# Minibinder mutations against a PemK/MazF family toxin

The target is the type II toxin-antitoxin system PemK/MazF family toxin from Candidatus Nitrosotenuis sp. DW1.

Target sequence: MKKRVPKFEIRFEPGTIVHVSGGKFPGQEEQDHFYLIISEYSKIPANDTFICLPITSWESDDPFMIKINYNDLERGNLRKPSQVICDNIFTFLKEDVDSEKDKVTPIFYSKVTKLLKEKILKI

Starting binder sequence: MSRLQQLLIRLRLLIRSGNFSDDVLLRLLRQFRRALRRRRKKGGNKKAKKLLRYADRFSSFFQRYRRSASSSDKRRFYFALNYFFFFLYRLLRQ

All structures and binding effects here are computed predictions, not laboratory measurements.

## Step 1: Arg75 to Phe and Phe85 to Met

Both mutations sit in the binder's fourth helix, where Arg75 forms salt bridges with target Glu95 and Asp96, and Phe85 grazes target Ile89. Predicted affinity drops sharply relative to the starting sequence.

The variant has no reliable bound pose. Losing the positive charge beside an acidic patch is a plausible cause, though the mutations cannot be judged separately.

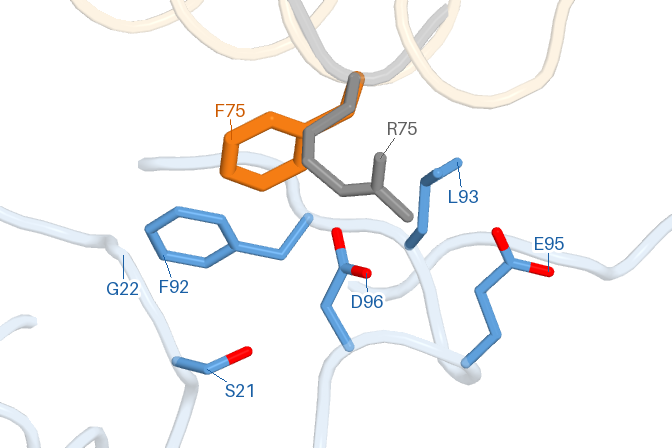
Arg75 to Phe overlaid on the earlier pose near target Glu95 and Asp96, with the old side chain gray, the new one orange and target residues blue. Dashes in these pictures mark polar contacts in a single prediction; some don't hold up in repeat predictions, and the text doesn't count them.

## Step 2: Arg12 to Lys and Arg90 to Lys

Binder Arg12, in the first helix, rests against target Ile89, while Arg90, in the fourth, brushes target Asn88. Built from the unchanged parent sequence, this variant is predicted to be the weaker binder.

Lys12 reaches target Leu121 and hydrogen bonds to the Ile120 backbone, while Lys90 makes no lasting contact. Both charges are preserved, so side-chain shape may matter at either site.

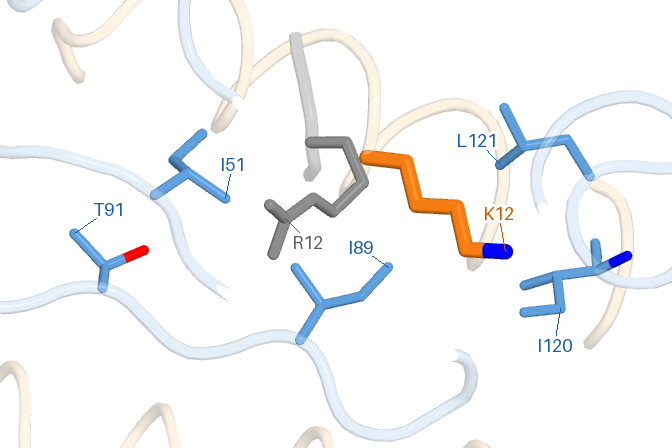
Arg12 to Lys near target Ile89, Ile120 and Leu121.

## Step 3: Arg12 to Asn

Here only binder Arg12, lying against target Ile89, changes. What this produces is essentially unaltered predicted binding, and the parent sequence stays.

Asn12 only skims target Ile89 and Ile120, which suggests that arginine's charge and length contribute little here.

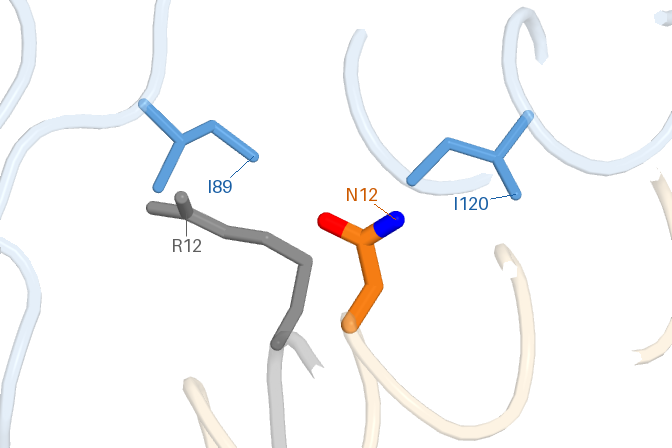
Arg12 to Asn beside target Ile89 and Ile120, with the old binder overlaid on the new pose.

## Step 4: Leu51 to Ala

Binder Leu51 sits in the third helix and has no consistent target contact. Predicted affinity increases, and this variant becomes the parent sequence.

Ala51 stays clear of the target too. Elsewhere, binder Phe79, Asn82 and Tyr83 leave target Phe25, binder Phe86 picks it up, and Phe79 meets target Gly22. The effect may be indirect, since these contacts do not explain the gain.

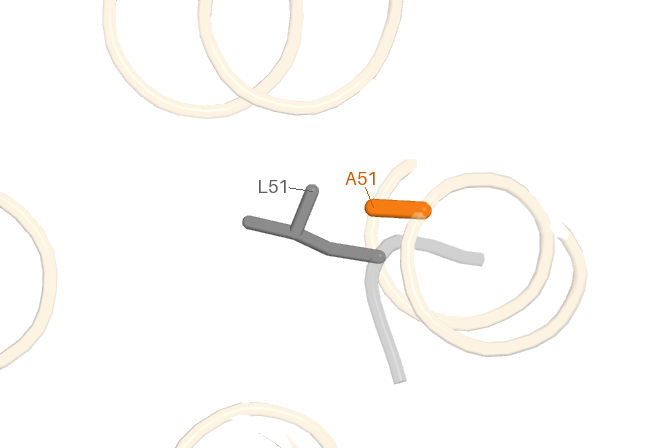
Leu51 to Ala, with no target residue close enough to draw.

## Step 5: Asn82 to Asp

Binder Asn82, in the fourth helix, lies against target Phe90 and hydrogen bonds to the backbone of strand residue Thr91. The variant is expected to be a much weaker binder than the parent sequence.

No dependable pose emerges. Aspartate is similar in shape, but it lacks the amide hydrogen bond donor and probably pays heavily for putting a charge beside an aromatic ring.

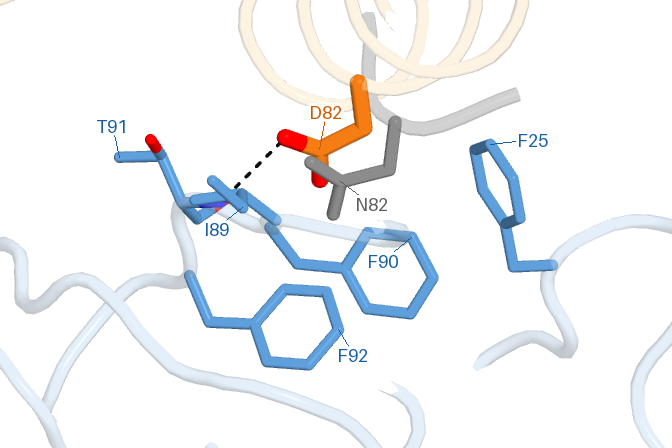
Asn82 to Asp near target Phe90 and Thr91.

## Step 6: Arg12 to Leu and Tyr78 to Leu

In the current parent sequence, Arg12 just brushes target Ile89 and Ile120, while Tyr78, in the fourth helix, covers target Thr49, Thr91 and Leu93. The pair produces tighter predicted binding, and both mutations carry forward.

The pose shifts, placing Leu12 against target Ile89 and Leu78 along Thr91, Phe92 and Leu93. Binder Gln5 gains a hydrogen bond to the target's Ile120 backbone, and binder Tyr83 returns to target Phe25. Leucine plausibly suits both largely nonpolar surfaces, but neither mutation can take the credit alone.

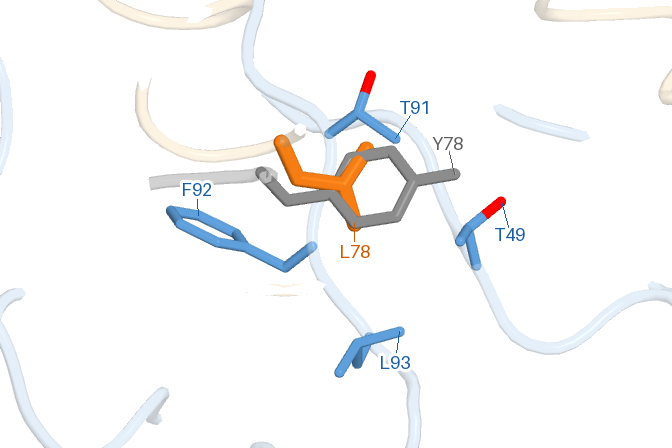
Tyr78 to Leu among target Thr49, Thr91, Phe92 and Leu93.

## Step 7: Asn82 to Ala

Binder Asn82 now touches target Pro26 and Phe90 and still bonds to the Thr91 backbone. Modelled affinity falls far below that of the parent sequence.

The complex cannot be placed with confidence. Alanine adds no charge, so together with the aspartate result this points to a need for the amide itself, probably for its backbone hydrogen bond.

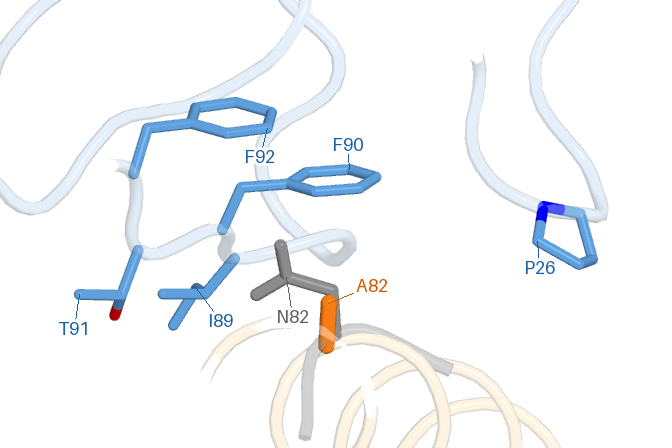
Asn82 to Ala near target Pro26, Phe90 and Thr91.

## Step 8: Leu12 to Arg and Arg75 to Ile

Binder Leu12 contacts target Ile89, while Arg75 lies against target Leu93 and pairs with Glu95 and Asp96. This variant is predicted to be by far the weaker binder.

It has no trustworthy pose. Earlier designs dock with Arg12, so suspicion falls on the lost Arg75 salt bridges, as in step 1. Neither step isolates that loss, however.

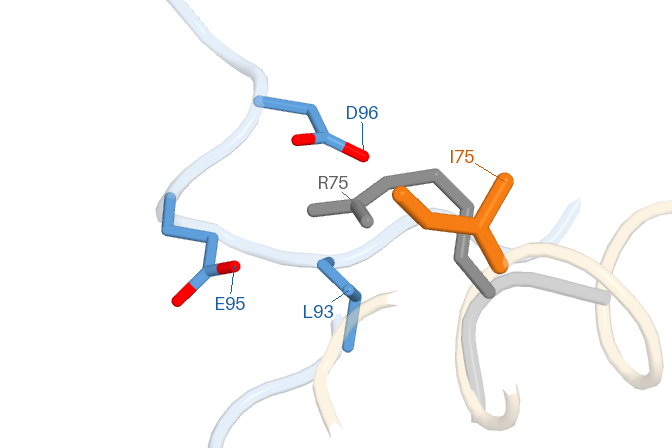
Arg75 to Ile overlaid on the earlier pose near target Leu93, Glu95 and Asp96.

## Step 9: Arg93 to Ala

At the end of the fourth helix, binder Arg93 forms salt bridges with target Asp62 and Asp87 and leans on Phe64. The mutation produces weaker predicted binding.

Ala93 has no persistent target contact. These acidic loops apparently reward a long, positive side chain, although the binder still docks without one.

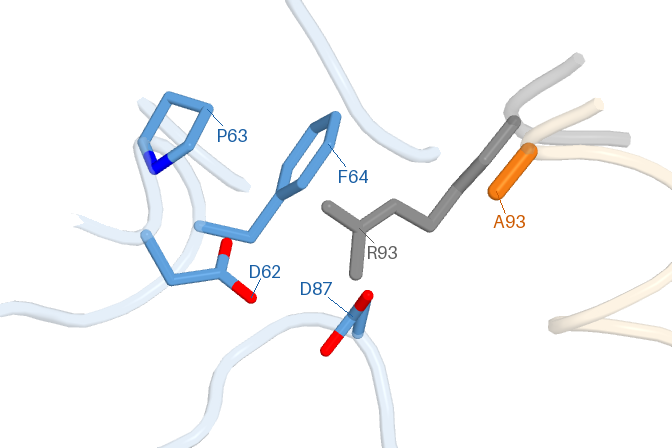
Arg93 to Ala near target Asp62, Phe64 and Asp87.

## Step 10: Leu78 to Arg and Arg93 to His

Binder Leu78 lies along target Thr91, Phe92 and Leu93, and Arg93 engages target Asp62, Asp87 and Phe64. Predicted affinity decreases steeply relative to the parent sequence.

No convincing pose remains. Histidine is shorter than arginine and mostly neutral, so it probably gives up the salt bridges. Since Ala93 alone costs less, the new charge against a nonpolar strand at position 78 likely adds to the damage.

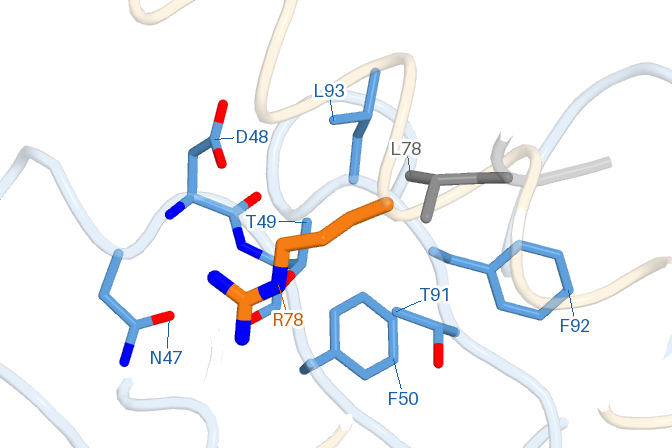
Leu78 to Arg overlaid on the earlier pose near target Thr91, Phe92 and Leu93.

## Step 11: Lys74 to Asp

Binder Lys74, in the fourth helix, forms a salt bridge with target Asp48 and touches Leu93. The variant is computed to be a much weaker binder.

Asp74 keeps only the Leu93 contact, the pose moves, and binder Tyr83 loses target Phe25. The likely reason is that attraction to Asp48 turns into repulsion.

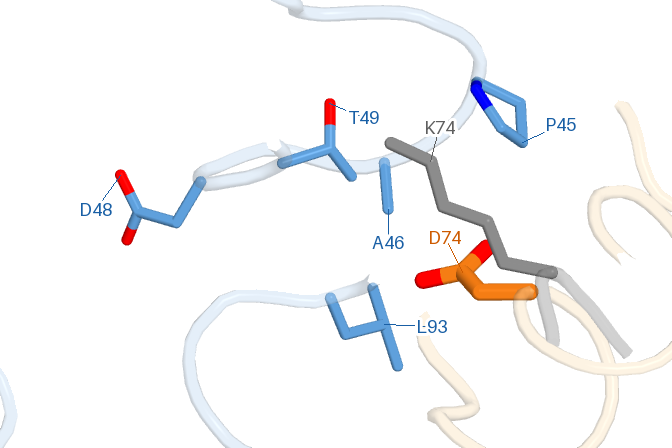
Lys74 to Asp near target Asp48 and Leu93.

## Step 12: Ile9 to Pro and Leu81 to Met

Binder Ile9, in the first helix, contacts target Leu121, and Leu81, in the fourth, only grazes target Thr91. Together the mutations leave predicted binding about the same, so neither is kept.

Met81 settles against Thr91, but Pro9 makes no lasting contact, and binder Leu12 and Gln5 lose target Ile89 and Ile120, respectively. Proline tends to disrupt helices, so a loss there may offset a gain elsewhere.

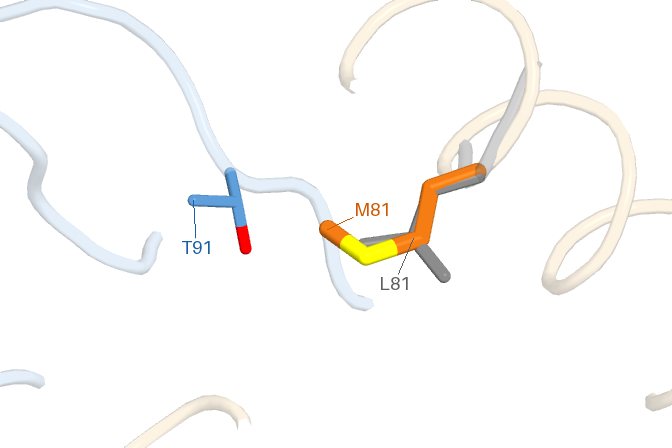
Leu81 to Met beside target Thr91.

## Step 13: Leu12 to Asp

Binder Leu12 sits against target Ile89. With this mutation, predicted affinity decreases relative to the parent sequence.

Asp12 touches target Leu121 instead. A short, charged side chain probably makes a poorer partner than leucine for these hydrophobic residues.

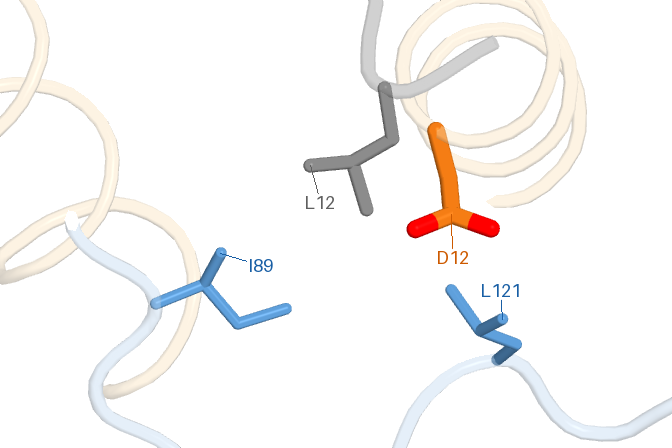
Leu12 to Asp near target Ile89 and Leu121.

## Step 14: Leu81 to Met

Binder Leu81, at the edge of contact with target Thr91, now changes alone. The variant is predicted to be the stronger binder and becomes the parent sequence.

Met81 packs against Thr91, and binder Gln5 gains contact with target Lys122. Methionine's longer, flexible chain probably closes a gap that leucine leaves. This also suggests that Pro9 masks the benefit in step 12.

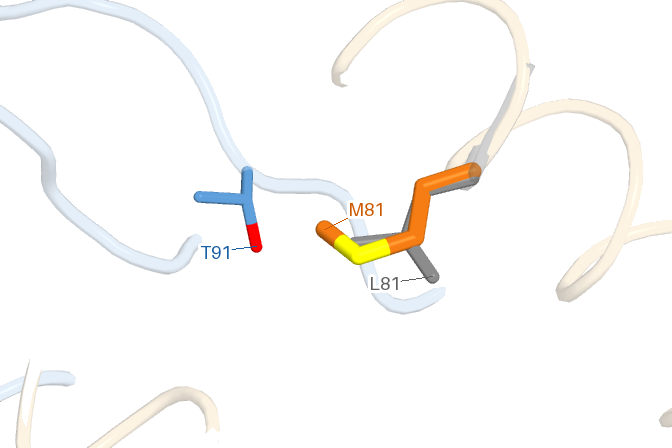
Leu81 to Met next to target Thr91.

## Step 15: Ile15 to Val

Binder Ile15, in the first helix, touches target Ile51 and Thr91. The mutation leaves modelled binding roughly unaltered and is not retained.

Val15 keeps both partners, although binder Leu78 loses target Phe92. Either branched hydrophobic residue appears adequate here.

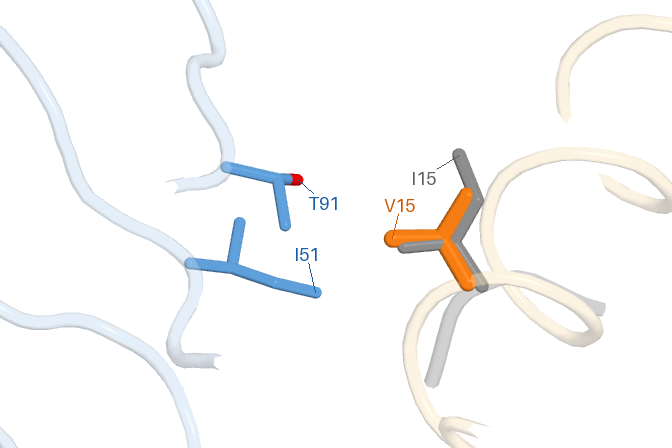
Ile15 to Val beside target Ile51 and Thr91.

## Step 16: Gln5 to Tyr and Arg16 to His

In the binder's first helix, Gln5 hydrogen bonds to the backbone of target Ile120 and Leu121 and touches Lys122, while Arg16 skims target Ile44 and Ile51. Predicted affinity is greatly decreased.

Tyr5 rests on Ile120 without those hydrogen bonds, and His16 meets Ile51, which binder Ile15 loses. Binder Phe79 also leaves target Phe25. The missing backbone bonds may be responsible, but His16 could share the blame.

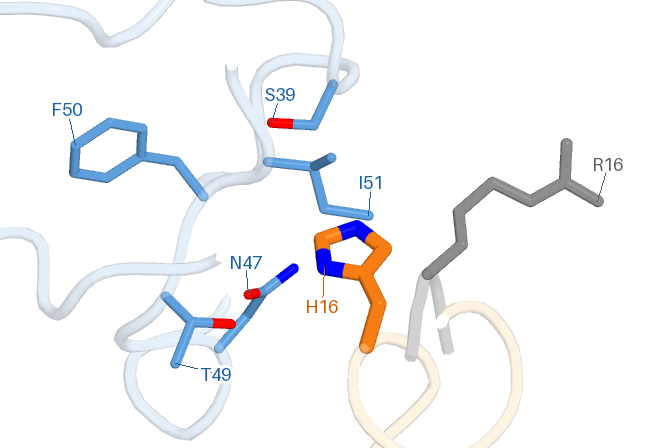
Arg16 to His near target Thr49, Phe50 and Ile51.

## The best design and what the target wants

The best design comes from step 14 and carries Arg12 to Leu, Leu51 to Ala, Tyr78 to Leu and Leu81 to Met. It is predicted to bind far better than the starting sequence, with a confidently modelled interface.

Final binder sequence: MSRLQQLLIRLLLLIRSGNFSDDVLLRLLRQFRRALRRRRKKGGNKKAKKALRYADRFSSFFQRYRRSASSSDKRRFLFAMNYFFFFLYRLLRQ

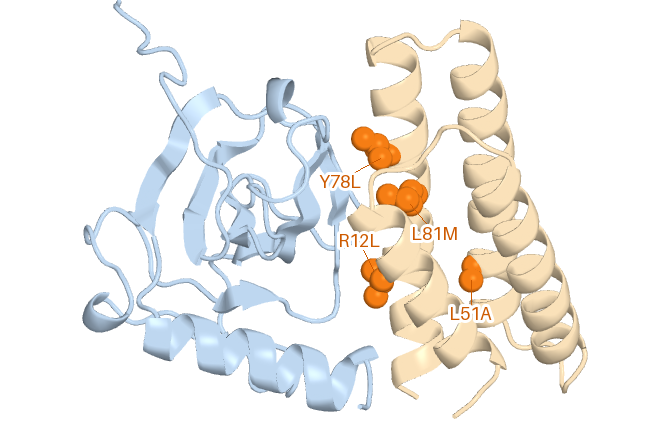
The final complex, with the target pale blue, the binder pale orange and side chains that differ from the start as orange spheres.

The predictions favor a binder whose fourth helix follows the target strand from Phe90 to Leu93, with Asn82 bonding to the Thr91 backbone and nonpolar Leu78 and Met81 alongside. Binder Phe79, Tyr83, Phe86 and Phe87 cover the target's Phe25 and Pro26 loop, though none is mutated here.

They also favor long, positive side chains at both ends of that surface: binder Lys74 for target Asp48, Arg93 for Asp62 and Asp87, and probably Arg75 for Glu95 and Asp96. In the first helix, they support leucine at 12, isoleucine or valine at 15 and, more tentatively, glutamine at 5. Ala51 is favored for reasons the contacts leave unclear.

On these predictions, avoid losing the amide at binder position 82, putting an acid at 12 or 74, or truncating Arg93. Hydrophobic residues at 75, arginine at 78 and proline at 9 also look risky, although each appears only in combination with another mutation.